# Substitutions in a minibinder against a KOW domain-containing protein

The starting design is a helical, 92-residue minibinder directed at a KOW domain-containing protein from an Acidobacteriota bacterium.

Target: MTLAVPGGPRFKIGDRIKVVGLGTHLGKPGVVAEVVEPSAGDFVYRYGVRFSDETSARFFGFELEAVDQARMK

Starting binder: PSERELRRVLRMVDELFRAAKEALRRRDYRELARVKEELGRRSGLSPAMARKLFIHVASGIAEGKPDEVTRAEGKELVRRHFRRLRAAEANQ

Predicted starting complex, target first:
Amino acid sequence: MTLAVPGGPRFKIGDRIKVVGLGTHLGKPGVVAEVVEPSAGDFVYRYGVRFSDETSARFFGFELEAVDQARMK
Amino acid sequence: PSERELRRVLRMVDELFRAAKEALRRRDYRELARVKEELGRRSGLSPAMARKLFIHVASGIAEGKPDEVTRAEGKELVRRHFRRLRAAEANQ
């Protein structure tokens, strides 16, 4: 039997991301500060993101995109 | 909740999966939001349950889970929901 390896978390602490989920934080760049493991009966990672204004919020992986060097200017 | 209704909603999980996967492939987040809204409008699920189902499917795709795992997990959420509804109805 081939085990499908469930993906680990898409992002890890320290990853630079941009919010792509529609809502209050759309377009904001940030850094992943927390990876919240799925709980019992739940299969979904959540990511705590810290923004430059020192605020933070949690997001699902589909609401974030990795950001490379392009934003660093 | 009837067996016919359960089967209809289970088929909607597959539709949801296809639509969400294409939206995410295109990075079309407005379309992804529209997929979520259509699920809520058409499924007959409570708003909370429709949101939960959408989040699980979209997250499974974004996290890179095998397609069949993501679909199966979505269907399991639906089956659990219908079991709860049937149990509640039986206790009336």

The structures here, and the outcomes judged from their interfaces, are all computed rather than measured.

The binder's helix 3 forms the middle of the interface. Its Phe54, Ile55, Ala58 and Ala62 gather around target Phe62, His56 and Ser59 lie against target Val44, and Glu63 reaches target Arg10, Tyr45 and Tyr47. On one flank, binder Arg27 and Tyr29 meet target Glu65. On the other, binder Lys65, Glu73 and Arg80 engage the target loop running from Gly41 to Phe43.

Each mutant is compared with the parent sequence, meaning the best design so far.

## Phe54 to His and Ala58 to Glu

Phe54 to His with Ala58 to Glu is predicted to be a large loss. Both original side chains rest against target Phe62, and the mutant cannot be placed reliably on the target. Polar groups probably suit that aromatic ring poorly, though neither substitution is tested alone.

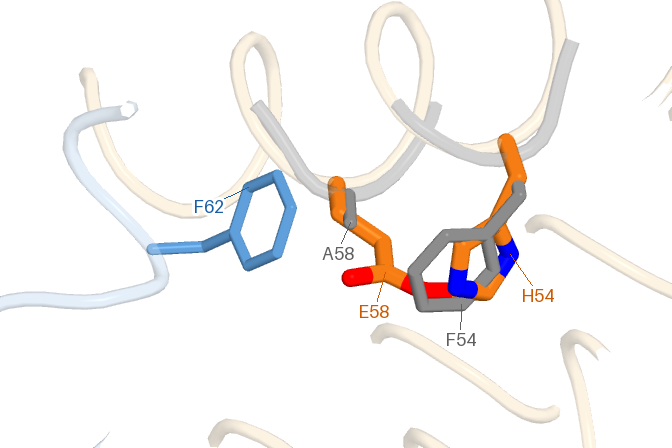
Phe54 to His and Ala58 to Glu beside target Phe62, with old side chains gray, new ones orange and target residues blue. The close-ups each come from a single predicted structure, whose polar contacts are dashed; the text follows the consensus of the predictions, so the two can differ.

## Glu73 to Asp

With Glu73 to Asp in place, the binder appears in the model to match the parent sequence. Either acid lies against target Phe43, so a small change in length seems unimportant at this helix 4 position.

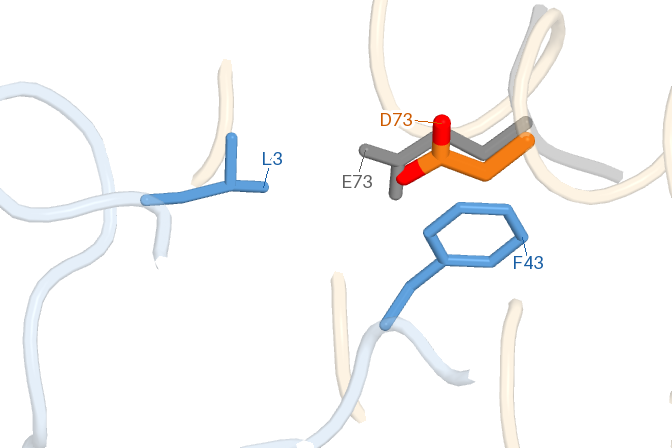
Glu73 to Asp, with target Leu3 and Phe43.

## Tyr29 to Asp and Ser59 to Ile

Tyr29 to Asp with Ser59 to Ile greatly weakens predicted binding. Tyr29, in helix 2, contacts target Val20 and hydrogen-bonds to target Glu65, while Ser59 sits against target Val44. The mutant has no dependable placement. An acid near Glu65 or crowding at Val44 could be responsible.

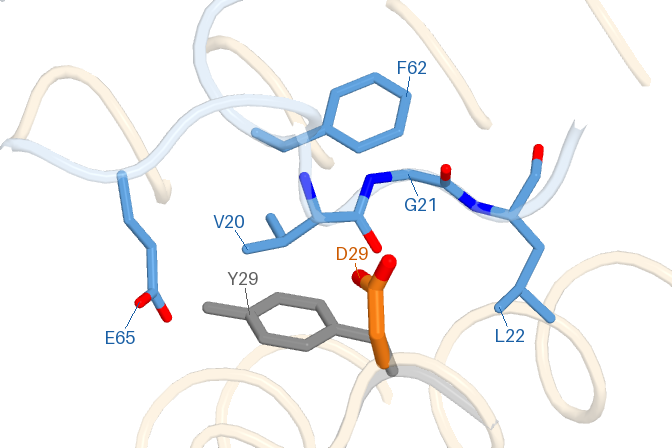
Tyr29 to Asp, laid onto the parent's pose, with target Val20, Leu22, Phe62 and Glu65.

## Arg27 to Lys

Arg27 to Lys yields a binder expected to grip the target about as firmly as the parent sequence. Lysine keeps this loop position's salt bridge to target Glu65, suggesting that either long, positive side chain serves.

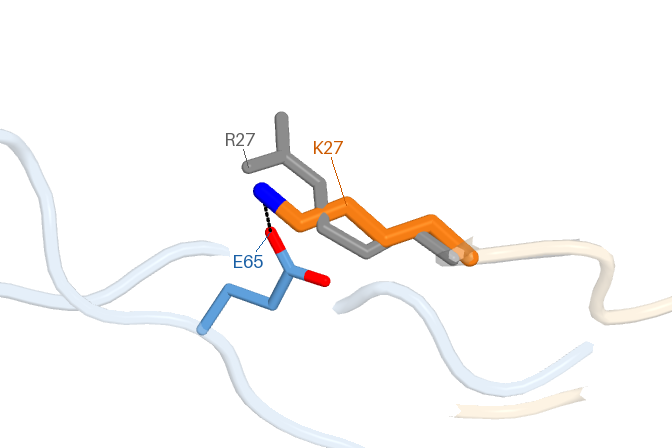
Arg27 to Lys, with target Glu65.

## Tyr29 to His and Glu73 to Asp

Combining Tyr29 to His with Glu73 to Asp seemingly leaves predicted affinity about the same. His29 still touches target Val20 but loses target Glu65, and Asp73 stays on target Phe43. Binder Lys65 and Arg80 also give up their hydrogen bonds to the target backbone. The tyrosine's hydrogen bond therefore looks dispensable.

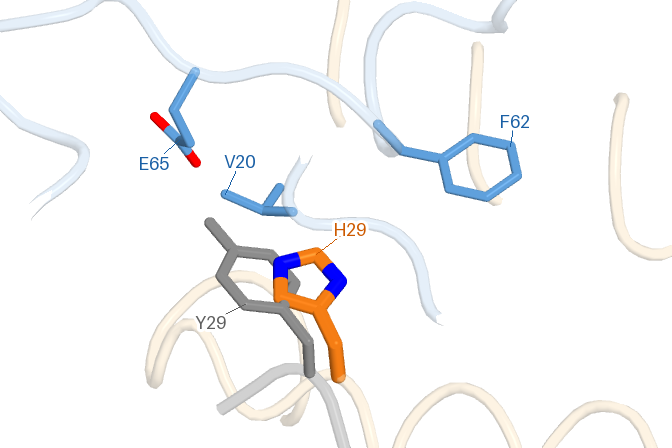
Tyr29 to His, with target Val20, Phe62 and Glu65.

## Glu63 to Pro

Given Glu63 to Pro, the model expects diminished binding. The glutamate hydrogen-bonds to target Tyr47 and the backbone of target Arg10, whereas proline only grazes Arg10. Binder Ala62 and Lys65 lose contacts too, so proline may disturb the end of helix 3 as well as removing a polar group.

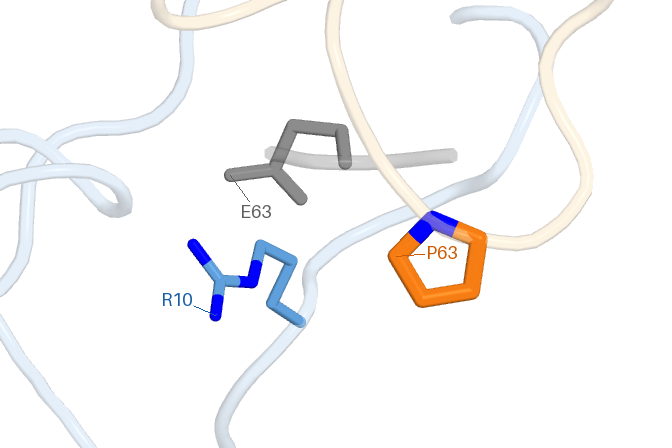
Glu63 to Pro near target Arg10, with the old binder laid onto the new pose.

## Arg27 to Asn

Arg27 to Asn comes out as a predicted loss. The short, neutral asparagine scarcely reaches target Glu65, and the salt bridge disappears. Together with the lysine result, this argues for reach and positive charge here.

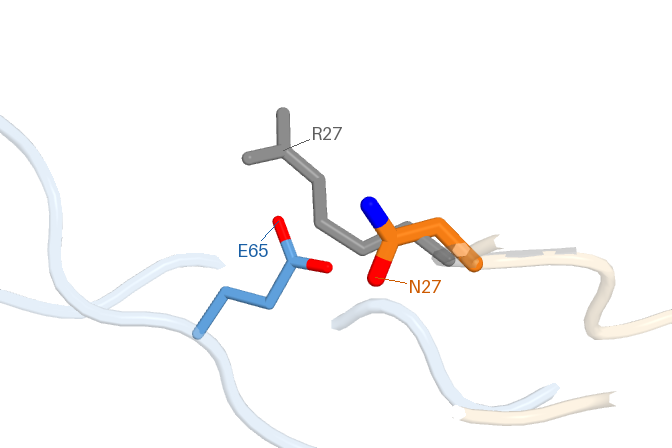
Arg27 to Asn, with target Glu65.

## Arg27 to Asn and Ser59 to Ile

With Arg27 to Asn and Ser59 to Ile together, the binder is predicted to fall far below the parent sequence. No reliable complex emerges. Asn27 alone costs less, which implicates Ile59 in the further drop. Both mutants carrying it fare very poorly, perhaps because a branched side chain does not fit where serine meets target Val44.

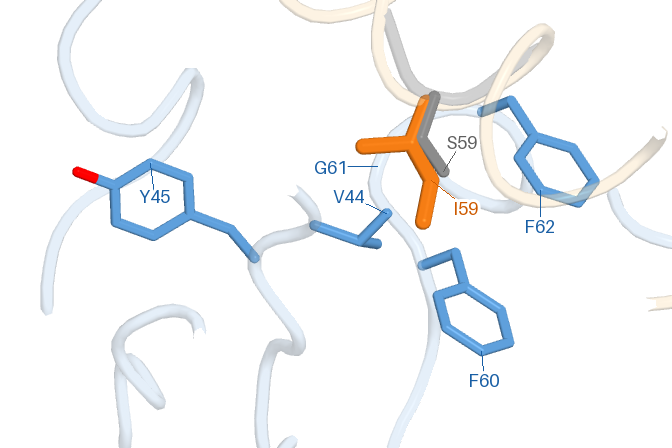
Ser59 to Ile, laid onto the parent's pose, with target Val44, Tyr45, Phe60 and Phe62.

## Glu73 to Gln

Glu73 to Gln strengthens modelled binding, and the mutant becomes the parent sequence. Glutamine keeps the contact with target Phe43. Elsewhere, binder Glu63 trades its hydrogen bonds to target Arg10 and Tyr47 for one to the backbone of target Tyr45. Since aspartate at position 73 makes no difference, shedding negative charge near a loop containing target Asp42 may be what helps, but the contacts do not establish this.

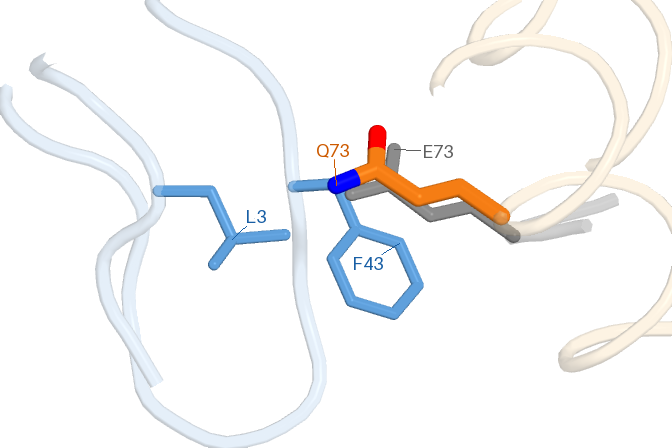
Glu73 to Gln, with target Leu3 and Phe43.

## Ala33 to Arg

Ala33 to Arg gives a binder predicted to hold the target just as firmly as the parent sequence. Arginine extends from helix 2 to lie against target Leu22, which alanine only brushes. That extra contact at the rim apparently adds little.

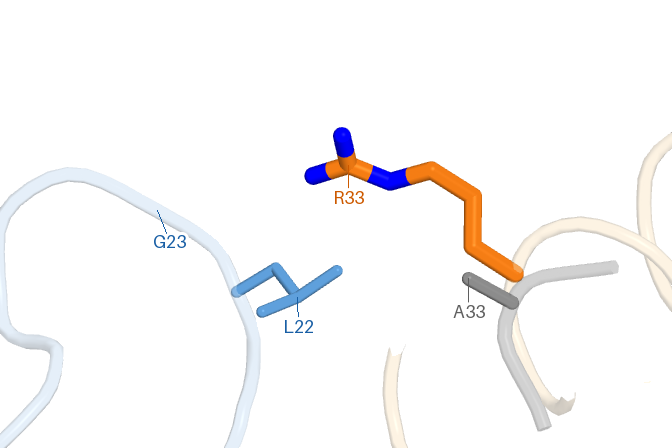
Ala33 to Arg, with target Leu22 and Gly23.

## His56 to Asn and Glu63 to Asp

For His56 to Asn with Glu63 to Asp, computed affinity appears higher, and both substitutions are carried forward. Asn56 gives up histidine's hydrogen bond to target Asp42 but keeps one to the backbone of target Phe43. Asp63 leaves target Tyr45 to lie against target Arg10 and hydrogen-bond to target Tyr47. Binder Lys52 replaces Arg80 in bonding to the backbone of target Gly41. The shorter acid may fit better beside the positive Arg10, although the credit cannot be divided.

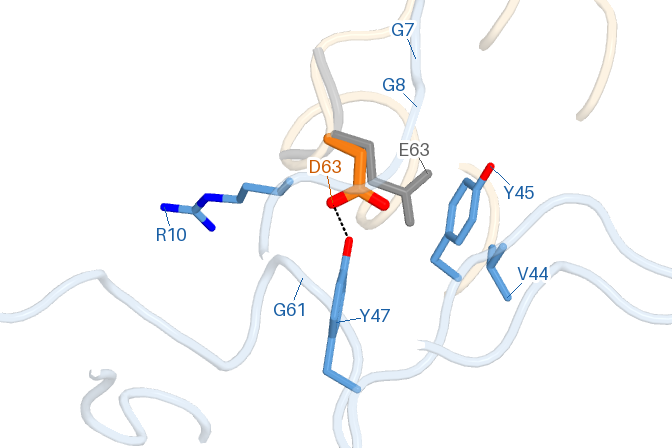
Glu63 to Asp, with target Arg10, Tyr45 and Tyr47.

## Asp63 to Asn and Lys65 to Ala

Given Asp63 to Asn and Lys65 to Ala, the model expects weaker binding. Asn63 abandons target Arg10 and Tyr47 for target Gly7, Tyr45 and the Phe43 backbone. Ala65 touches target Pro6 but cannot make lysine's hydrogen bond to that backbone. Either missing charge could matter.

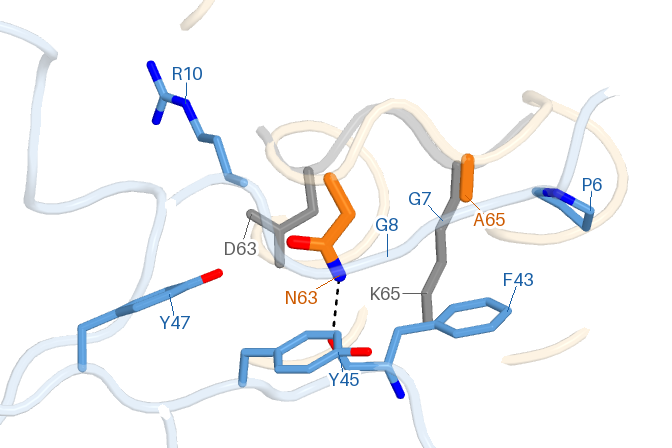
Asp63 to Asn and Lys65 to Ala, with target Pro6, Gly7, Arg10, Phe43, Tyr45 and Tyr47.

## Tyr29 to Met and Arg51 to Glu

Tyr29 to Met with Arg51 to Glu is a predicted gain, and this mutant becomes the parent sequence. Methionine forgoes the hydrogen bond to target Glu65 and spreads across target Val20, Leu22 and Phe62. In helix 3, Arg51 only skims target Phe60, and Glu51 makes no lasting contact. A flexible nonpolar chain filling the hydrophobic patch is the likelier explanation, though Met29 is not tested alone.

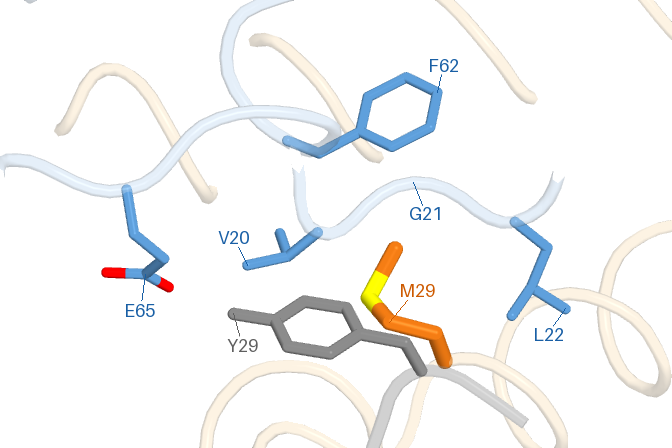
Tyr29 to Met, with target Val20, Leu22, Phe62 and Glu65.

## Met29 to Phe and Ala62 to Arg

With Met29 to Phe and Ala62 to Arg in place, the binder is predicted to underperform the parent sequence by a wide margin. Phe29 retains target Val20 but loses target Leu22 and Phe62. Arg62 forms a salt bridge with target Glu65, yet also brings its positive charge close to target Arg10. Repulsion, added bulk and poorer hydrophobic contact may together outweigh the new bridge.

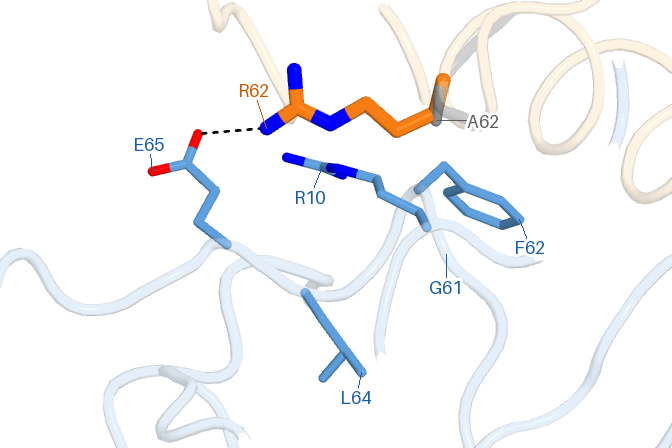
Ala62 to Arg, with target Arg10, Gly61, Phe62 and Glu65.

## Ala33 to Val and Ile55 to Val

Ala33 to Val with Ile55 to Val leaves predicted binding essentially as it is. Position 33 remains at the fringe of target Leu22, and Val55 preserves isoleucine's contacts with target Val44 and Phe60. A slightly smaller branched side chain seems sufficient there.

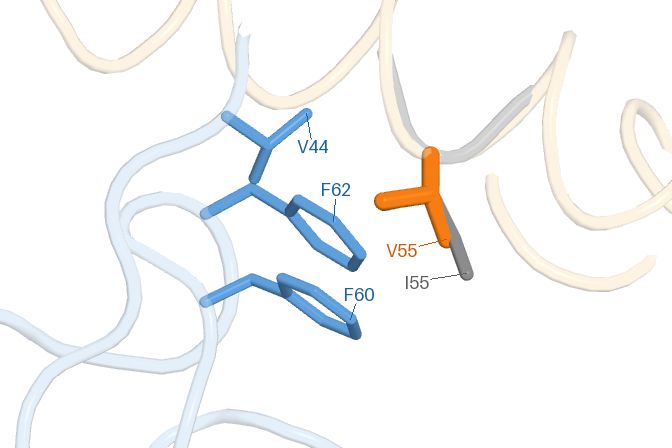
Ile55 to Val, with target Val44, Phe60 and Phe62.

## Phe54 to Leu and Pro66 to Leu

Phe54 to Leu with Pro66 to Leu yields a binder expected to grip far less firmly. Phe54 rests on target Phe62 and the loop residue Pro66 on target Pro6, but neither leucine holds a consistent contact. Both mutants that replace Phe54 suffer badly, hinting that its ring matters, though each carries a second substitution.

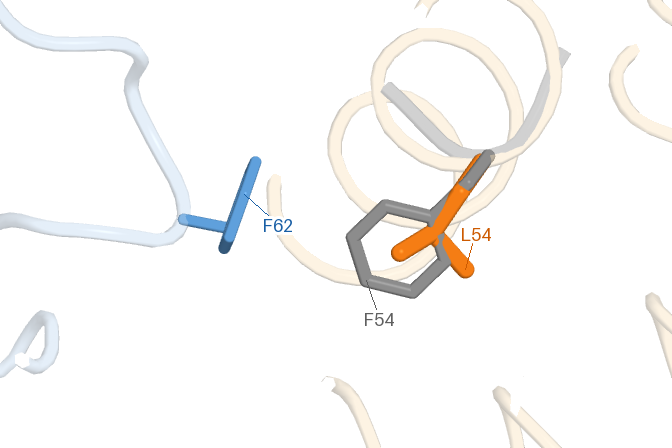
Phe54 to Leu, with target Phe62.

## Asn56 to Ala

The Asn56 to Ala mutant's predicted affinity seems level with that of the parent sequence. Alanine loses the hydrogen bond to the backbone of target Phe43 and hardly reaches target Val44, while binder Arg80 takes over from Lys52 at target Gly41. Asparagine's contacts therefore look optional.

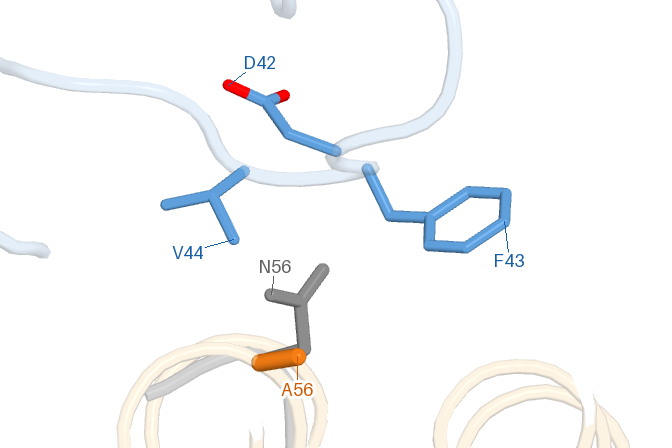
Asn56 to Ala, with target Asp42, Phe43 and Val44.

## Lys65 to Tyr

Given Lys65 to Tyr, the model expects reduced binding. Tyrosine touches target Gly7 and Phe43 but lacks lysine's hydrogen bond to the Phe43 backbone, and binder Lys52 and Leu77 lose contacts with the same loop. The His29 mutant tolerates losing that bond, so lysine's charge or flexibility may matter more.

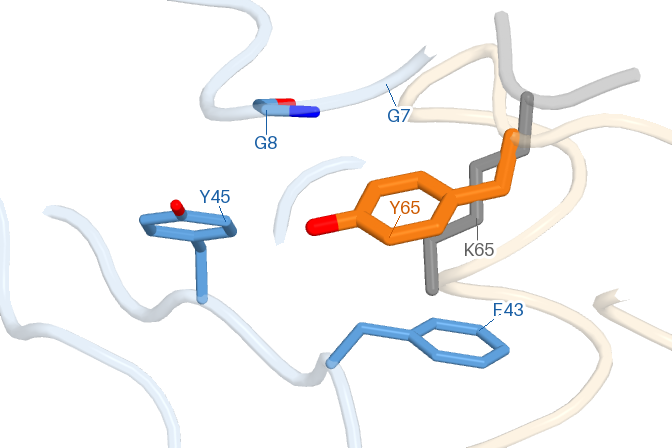
Lys65 to Tyr, with target Gly7, Gly8, Phe43 and Tyr45.

## The resulting design

The best design carries Tyr29 to Met, Arg51 to Glu, His56 to Asn, Glu63 to Asp and Glu73 to Gln. It is predicted to bind far better than the starting design, with a confidently modelled interface.

Final binder: PSERELRRVLRMVDELFRAAKEALRRRDMRELARVKEELGRRSGLSPAMAEKLFINVASGIADGKPDEVTRAQGKELVRRHFRRLRAAEANQ

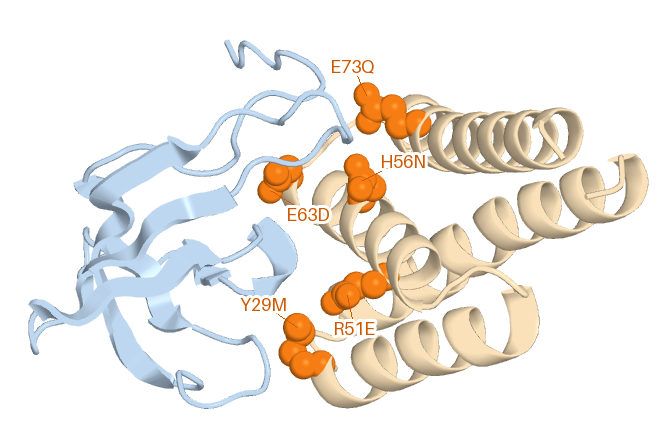
The final complex, with the target pale blue, the binder pale orange and side chains that differ from the start as orange spheres.

## What the target wants from a binder

The predictions favor a nonpolar enclosure for target Phe62, built from binder Met29, Leu32, Phe54, Ala58 and Ala62, with the methionine also covering target Val20 and Leu22. Against target Val44, they favor a small residue at binder position 59 and accept isoleucine or valine at 55.

Around this core, they favor arginine or lysine at binder position 27 for target Glu65, and aspartate at 63 for target Arg10 and Tyr47. Binder Lys65 and a neutral Gln73 suit the target's Phe43 loop, and Pro66 is worth keeping against target Pro6. Binder positions 33 and 56 tolerate the alternatives tried.

Single substitutions argue against Asn27, Pro63 and Tyr65 in the binder. Paired substitutions, with less certainty about the cause, warn against replacing binder Phe54, putting an acid at 29 or 58, adding bulk at 59, or placing a large positive residue at 62, close to target Arg10.